# Designing a minibinder against an Oscillospiraceae phosphoesterase

The target was a phosphoesterase from Oscillospiraceae.

Target sequence: MRIVVFSDSHNEFFAIKRILDLNQGRADLFLHLGDGNREFEDIRDLYPGCAFLGVAGNCDRLCREKGEREFTEGGVRILMTHGHAYGVKNGLSSLVREAEKRGIGLVLYGHTHHAKITRQDGVVLFNPGTLRPSCDQTATYGIVDLVDGAINCKIVEA

Starting minibinder: MSKAELRRQLRQLLRDKRALFVRILDGLVEDFARRGITDPGAFQAARAAILRERDQRLRQLTARNQRRIAA

This is the structural model for those sequences.
Amino acid sequence: MRIVVFSDSHNEFFAIKRILDLNQGRADLFLHLGDGNREFEDIRDLYPGCAFLGVAGNCDRLCREKGEREFTEGGVRILMTHGHAYGVKNGLSSLVREAEKRGIGLVLYGHTHHAKITRQDGVVLFNPGTLRPSCDQTATYGIVDLVDGAINCKIVEA
Amino acid sequence: MSKAELRRQLRQLLRDKRALFVRILDGLVEDFARRGITDPGAFQAARAAILRERDQRLRQLTARNQRRIAA
């Protein structure tokens, strides 16, 4: 199973569109981790044959998305969150503890704009980075492959 | 749902889809500027691809909904 994940798109509609154009025939699920609900809704409308899930970020005003989602794919329990409710800018301790309590194998989070893969105590925590480029930061997204309960995360330049 | 209601629904779906593509086309210039792409051929190719995608989706939407109306 292949999951494409992106976050913090901040009006970068065409970055998401390029990701969809590259992956729509190869990925099973597309995830948005918040801070860009408007452009994500337009993408959903543009790609009706693709499967999408999203969560609300701290900048998503009037958003009807849930604050977080929990689901199982490829034998892995997954938590999606923007991460602001867990204070991820100050570290991952709260998310790790929550993941351990719930039996979560993979946490997908955003908010920090920092692409990162952390493996701790049987939990994988993956931030795909941001789709908003800056002089000090390349726009990135993530690919997650789930094979027989194994979790493979890859950071990809957008 | 009556045939008249289905026809109104189709007209609204087509308007909404056209409006989406207007927003996409309006944003293309700004997207190319943000990426630093100045090649006029690349812009025209991207625009043409978007227009072909629009036409394809409008045709598909029309065909799907006209089958529902005829049923």

Every structure and every effect on binding described here was predicted by computation, not measured.

## Contacts along the binder's two helices

Trial 1 combined Leu20His, Arg34Lys and Glu53Lys, and ranked far lower than the starting design. The variant could not be placed reliably on the target. In the parent, binder Leu20 had rested against target Asp42, Asp45 and Leu46, while Arg34 and Glu53 formed salt bridges with target Glu12 and Lys17, respectively. A polar ring at 20 or a reversed charge at 53 could have disturbed that arrangement.

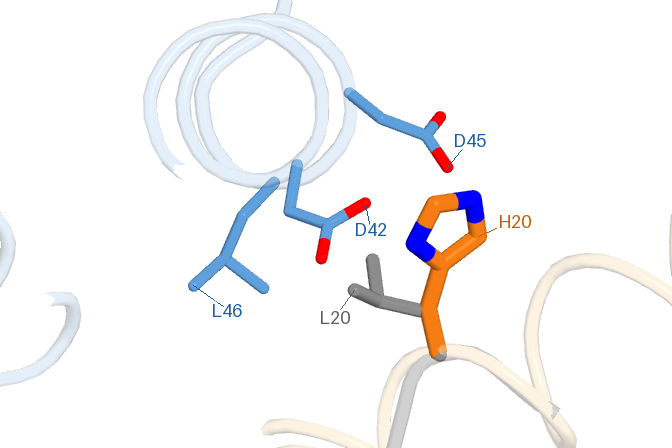
Leu20His, overlaid on the parent's pose near target Asp42, Asp45 and Leu46, with the old side chain gray, the new one orange and target residues blue. In every panel, a dashed line is a polar contact in that particular model; the description keeps to bonds found in a majority of the models.

In trial 2, Leu28Tyr and Glu53Asp were predicted to impair binding severely. No dependable pose emerged. Tyrosine may have been too bulky where binder Leu28 had met target Phe14, and aspartate, though still acidic, had less reach toward target Lys17.

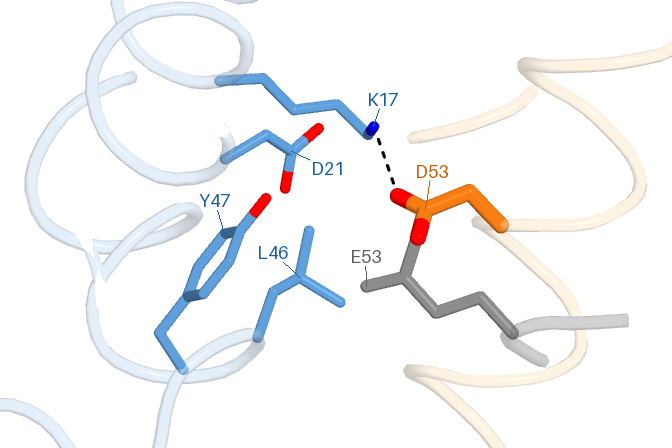
Glu53Asp with target Lys17, Asp21, Leu46 and Tyr47.

Trial 3, Ala4Arg with Asp31His, ranked higher and became the parent. Binder position 4 made no lasting target contact in either form. His31 still lay against target Phe14, giving up the aspartate's salt bridge to target Arg18 but also its unfavorable closeness to Glu12. Binder Arg35 left Arg18 to pair with Glu12, and binder Arg34 gained a hydrogen bond to the backbone of target Asn11. This local rearrangement may have helped, though neither substitution was tested alone.

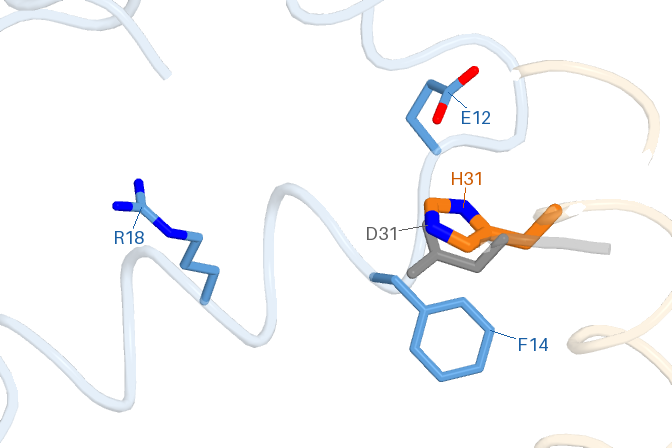
Asp31His with target Glu12, Phe14 and Arg18.

Trial 4 introduced Leu20Lys and Arg57Gly, which the calculation strongly disfavored. The binding mode became uncertain. Binder Leu20 and Arg57 had both touched target Leu46, the arginine also hydrogen bonding to its backbone. Glycine could replace neither of the arginine's roles and tends to destabilize helices, while lysine put a charge into a partly nonpolar site.

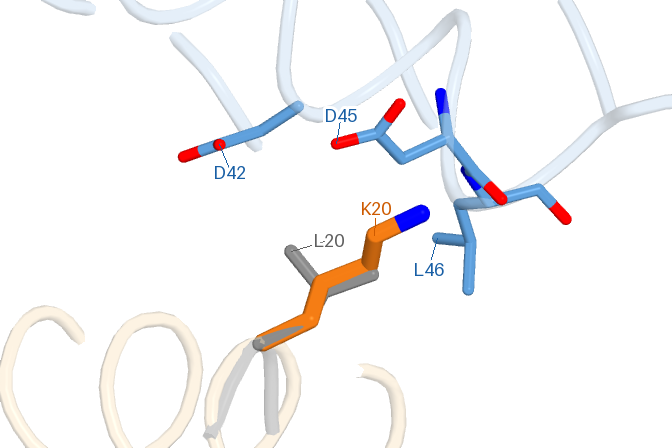
Leu20Lys, overlaid on the parent's pose, with target Asp42, Asp45 and Leu46.

## Around target Phe13 and Phe14

Trial 5 brought together Gly27Tyr, His31Asp and Arg35Lys, and was predicted to be highly beneficial. Binder Gly27 had only grazed target Phe14. The tyrosine packed against target Phe13, Phe14, Glu39 and Asp42, and hydrogen bonded to Asp42 and the backbone of Arg38. Meanwhile, binder Asp31 was again close to target Glu12, and Lys35 lost the arginine's salt bridge to it.

Tyr27 was therefore the likeliest source of the gain, its ring suiting the aromatic surface and its hydroxyl the polar edge. This variant became the parent, carrying Arg4 forward as well.

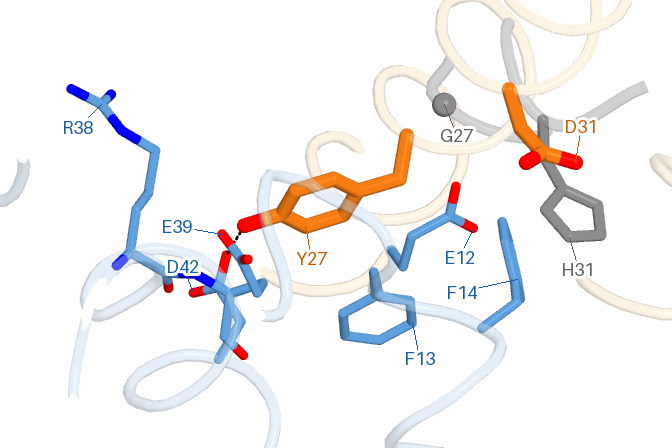
Gly27Tyr and His31Asp with target Glu12, Phe13, Phe14, Arg38, Glu39 and Asp42.

The Gln9Glu and Asp31His pair of trial 6 was predicted to be about neutral, so the parent stayed. Binder position 9 had no persistent contact before or after. His31 kept the packing on target Phe14 and removed the like charge near Glu12, suggesting that this repulsion cost little once Tyr27 was present.

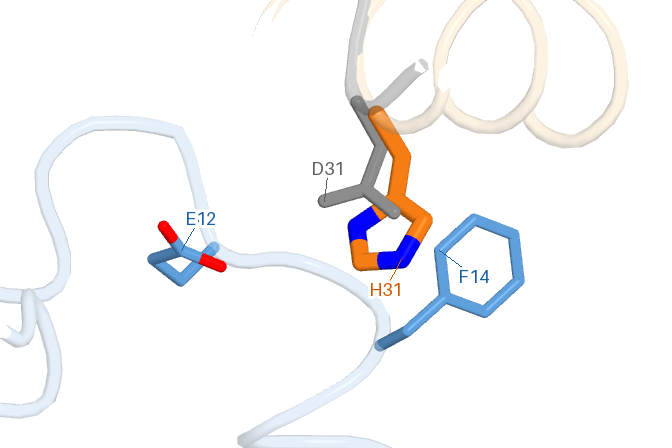
Asp31His with target Glu12 and Phe14.

With Leu20Pro, Leu28Phe and Ile50Asp, trial 7 ranked far worse. Its placement on the target was unresolved. Proline probably distorted the binder's first helix, and aspartate put a charge where Ile50 had offered a nonpolar surface to target Phe14. The effect of enlarging Leu28, another partner of Phe14, could not be separated from these.

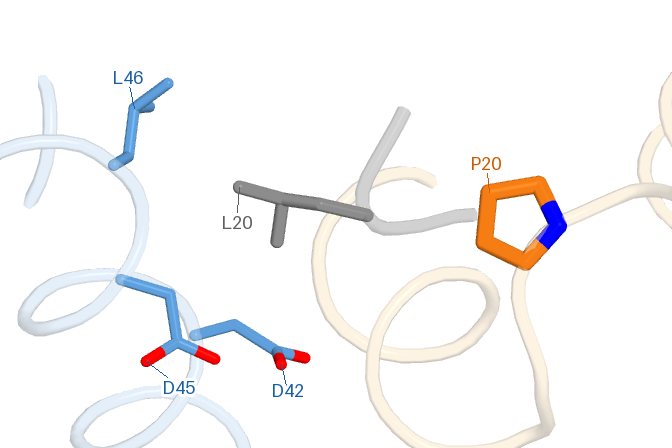
Leu20Pro, overlaid on the parent's pose, with target Asp42, Asp45 and Leu46.

Leu20Tyr and Leu28Gln, in trial 8, were predicted to be strongly deleterious. The model settled on no trustworthy complex. The binder's leucines had covered target Leu46 and Phe14, respectively, and a larger ring at the first site or a polar amide at the second may have fitted poorly.

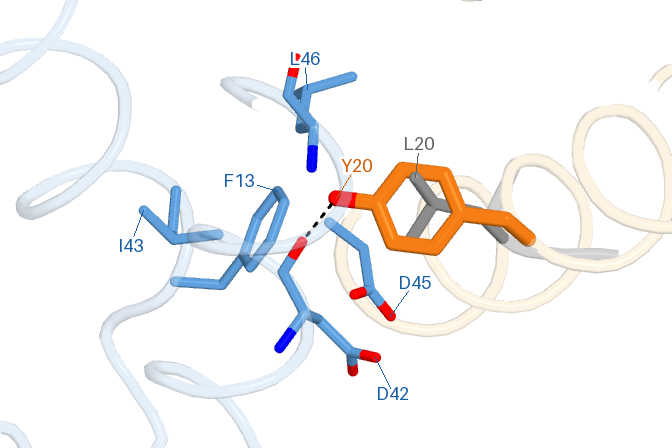
Leu20Tyr with target Phe13, Asp42, Ile43, Asp45 and Leu46.

Trial 9 made the substitutions Tyr27His, Lys35Ala and Glu53Lys, and ranked much lower than the parent. There was no reliable pose to inspect. Binder Lys35 had lacked a stable contact, so suspicion fell on the others. Histidine was probably too short to reproduce the tyrosine's hydrogen bonds, and Lys53 would have faced target Lys17 with a like charge.

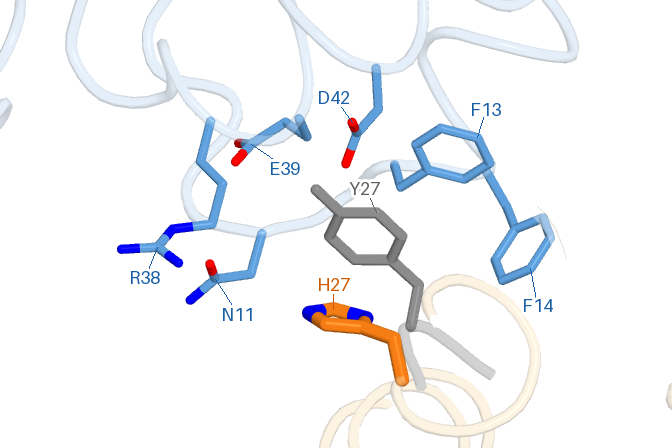
Tyr27His, overlaid on the parent's pose, with target Asn11, Phe13, Phe14, Arg38, Glu39 and Asp42.

## The surface at target Asp42, Asp45 and Leu46

In trial 10, the calculation heavily disfavored Leu20Phe with Leu28Met. Both new side chains kept their predecessors' partners: target Asp42, Asp45 and Leu46 for binder Phe20, and target Phe14 for Met28. However, binder Lys17 lost its hydrogen bond to the target Asp45 backbone, and binder Arg23 stopped packing against Asp42. The changed shapes may have unseated the helix, suggesting that hydrophobicity alone was not enough.

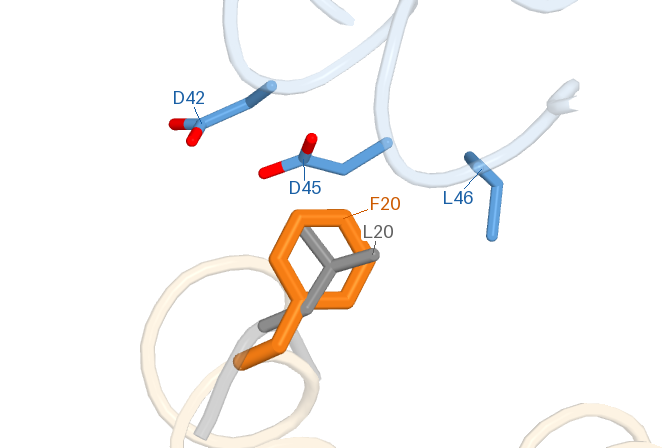
Leu20Phe with target Asp42, Asp45 and Leu46.

Trial 11 paired Leu20Tyr with Arg23Lys and was predicted to impair binding greatly. Binder Tyr20 touched only target Asp45, leaving Asp42 and Leu46. Arg23 had formed salt bridges with both target aspartates, but lysine reached only Asp42, and binder Lys17 again lost its hydrogen bond. New interactions, from binder Tyr27 to target Arg38 and binder Lys35 to target Glu12, evidently did not compensate. Binder Glu53 also came near the like charge of target Asp21.

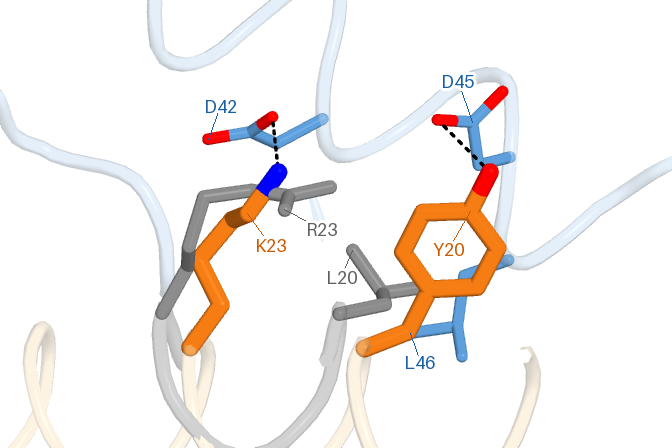
Leu20Tyr and Arg23Lys with target Asp42, Asp45 and Leu46.

Ile24Val, Glu53Met and Arg57Glu together ranked worse in trial 12. The smaller binder Val24 retained target Phe13 and Phe14 but no longer reached Leu46. Met53 exchanged a salt bridge with target Lys17 for simple packing. Glu57 relieved the like charge near that lysine, yet lost the hydrogen bond to the target Leu46 backbone and scarcely brushed the residue. Thinner coverage of Leu46 was a plausible cost.

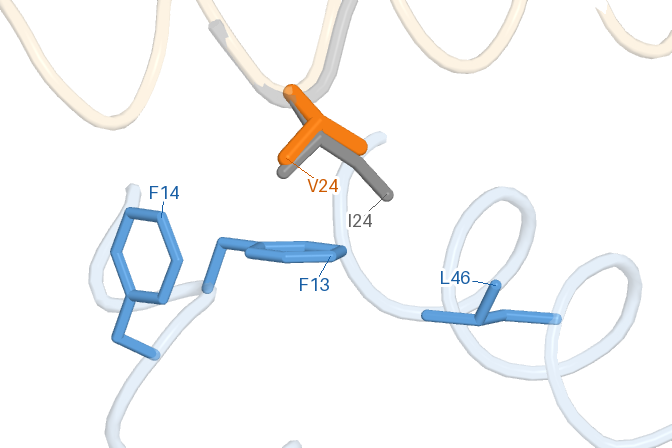
Ile24Val with target Phe13, Phe14 and Leu46.

Trial 13, Leu20Lys with Leu28Lys, ranked far below the parent. Binder Lys20 gained salt bridges to target Asp42 and Asp45 but lost Leu46, while Lys28 still lay against target Phe14. Exposed salt bridges often yield little because the charges must shed water, and these apparently could not repay the replacement of both leucines.

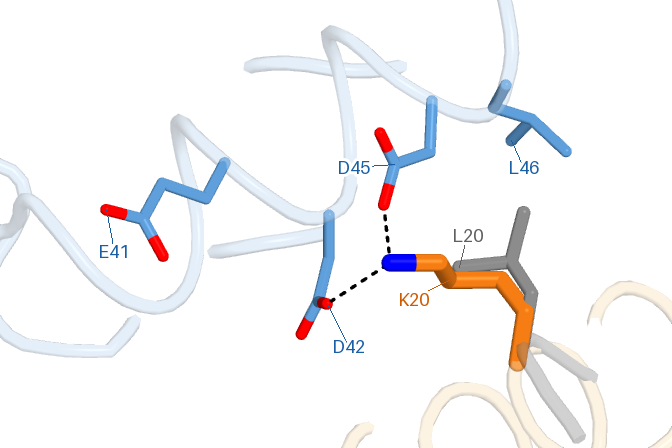
Leu20Lys with target Glu41, Asp42, Asp45 and Leu46.

For trial 14, Leu20Ile, Phe21Arg and Leu28Glu were predicted to be severely deleterious. The calculation left the pose in doubt. Binder Phe21 had packed against target Leu46 and Leu28 against target Phe14, so charges now replaced nonpolar partners of both. Any effect of the milder change to isoleucine was obscured.

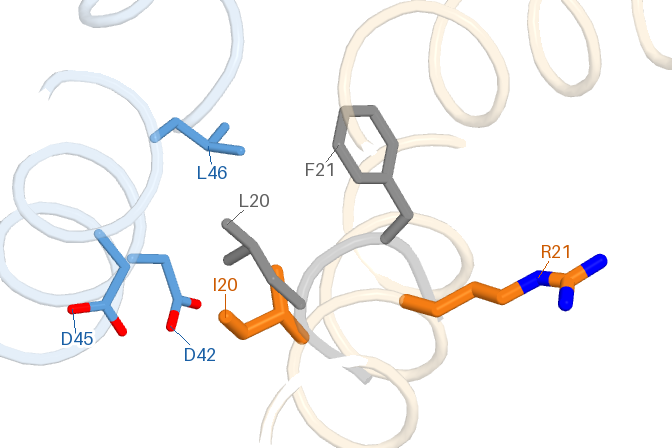
Leu20Ile and Phe21Arg with target Asp42, Asp45 and Leu46.

## The polar rim and the packing beside it

Trial 15 tested Arg23Leu and Arg34Ser, and ranked far worse. The binder adopted a different pose, in which neither new residue held a contact. Binder Arg23 had paired with target Asp42 and Asp45, and Arg34 had engaged target Glu12 and Asn11. These arginines, on opposite sides of the aromatic patch, may have helped fix the binder's orientation.

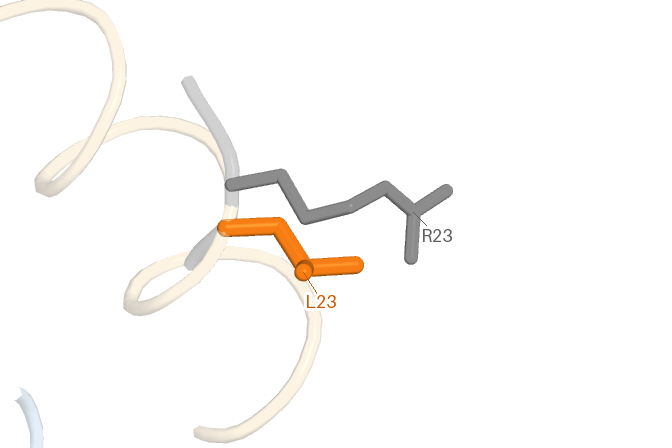
Arg23Leu, with the parent overlaid on the variant's pose and no target residue near enough to draw.

The calculation disfavored trial 16, which comprised Ile24Leu, Asp31Phe and Glu53Trp. Binder Leu24 kept target Phe13 and Leu46 but lost Phe14, which Phe31 touched as the aspartate had. Trp53 packed against target Lys17 and Leu46 at the expense of its salt bridge, and binder Arg57 stopped packing on Leu46. Binder Lys17 traded its backbone hydrogen bond with target Asp45 for a salt bridge. The added aromatic bulk seemed to redistribute contacts without improving the fit.

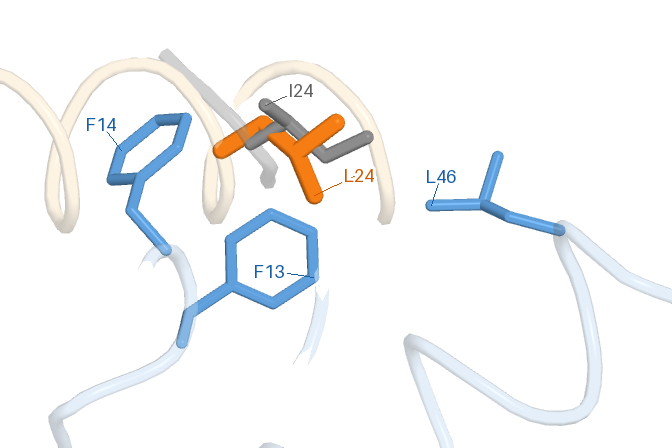
Ile24Leu with target Phe13, Phe14 and Leu46.

In trial 17, Ile24Phe and Tyr27Phe were predicted to weaken binding sharply. Binder Phe24 kept the isoleucine's partners and added target Lys17. Phe27, lacking the hydroxyl, lost the hydrogen bonds to target Arg38 and Asp42, as well as packing on Phe14 and Asp42, though it still touched Phe13, Arg38 and Glu39. This pointed to the hydroxyl's value, although crowding by Phe24 could also have displaced the ring.

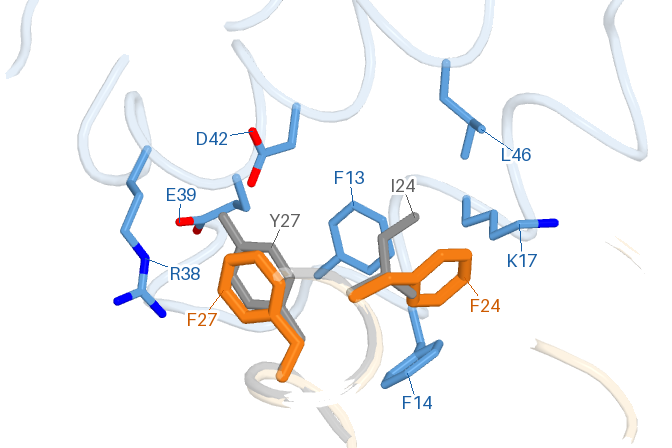
Tyr27Phe and Ile24Phe with target Phe13, Phe14, Lys17, Arg38, Glu39, Asp42 and Leu46.

Trial 18, Asp31Gly with Lys35Arg, ranked about level with the parent and was not carried forward. Binder Gly31 gave up packing on target Phe14 along with the repulsion from Glu12. Arg35 regained a salt bridge to Glu12, and binder Tyr27 added a hydrogen bond to target Arg38. Either these changes offset one another or this edge contributed little.

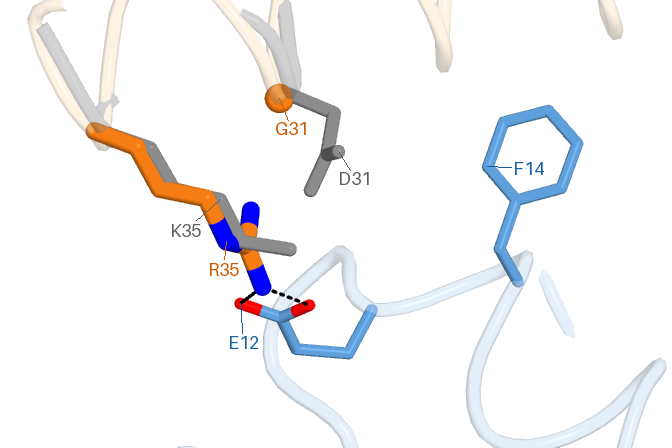
Asp31Gly and Lys35Arg with target Glu12 and Phe14.

Leu28Asp, Arg34Glu and Arg57Lys ranked far lower in trial 19. No credible binding mode was found. Binder Asp28 would have put a charge beside target Phe14, and Glu34 would have turned attraction to target Glu12 into repulsion. Lys57 kept its charge, but whether it could hold the arginine's contacts with target Leu46 remained unknown.

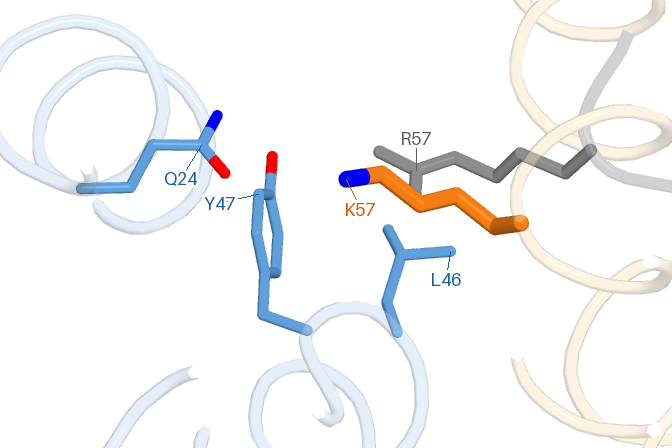
Arg57Lys with target Gln24, Leu46 and Tyr47.

## The interface as a whole

The best design came from trial 5. It differed from the start by Ala4Arg, Gly27Tyr and Arg35Lys, ranked far higher, and had a confidently predicted interface.

Final minibinder: MSKRELRRQLRQLLRDKRALFVRILDYLVEDFARKGITDPGAFQAARAAILRERDQRLRQLTARNQRRIAA

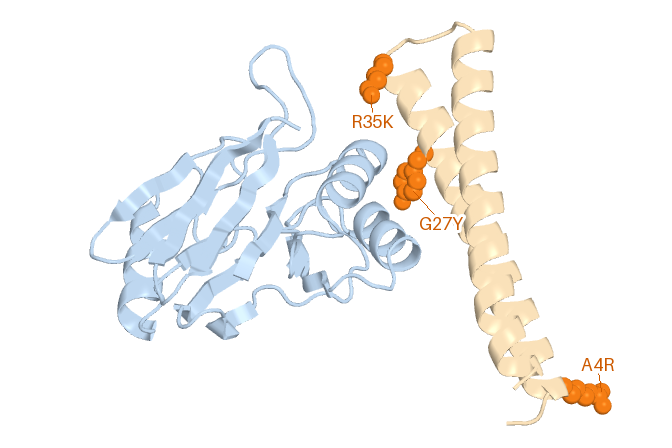
The final complex, with the target pale blue, the binder pale orange and side chains that differ from the start as orange spheres.

The predictions favored close nonpolar packing over target Phe13, Phe14 and Leu46, supplied by binder Leu20, Phe21, Ile24, Leu28 and Ile50. At binder position 27 they favored tyrosine, which joined that packing while hydrogen bonding to target Asp42 and the Arg38 backbone.

Around this core, the favored binder residues were long and charged: Arg23 for target Asp42 and Asp45, Arg34 for target Glu12 and Asn11, and Glu53 for target Lys17. Binder Lys17 and Arg57 added hydrogen bonds to the backbones of target Asp45 and Leu46, respectively. Binder positions 31 and 35 appeared more tolerant, and 4 and 9 made no steady contact.

Because substitutions always came in groups, the preference at any one position remains an inference. Even so, every variant that altered binder Leu20, Ile24, Leu28 or Glu53 ranked lower. The predictions argued against resizing the core side chains or making them polar, removing the Tyr27 hydroxyl, and shortening, neutralizing or reversing the charges at binder positions 23, 34, 53 and 57.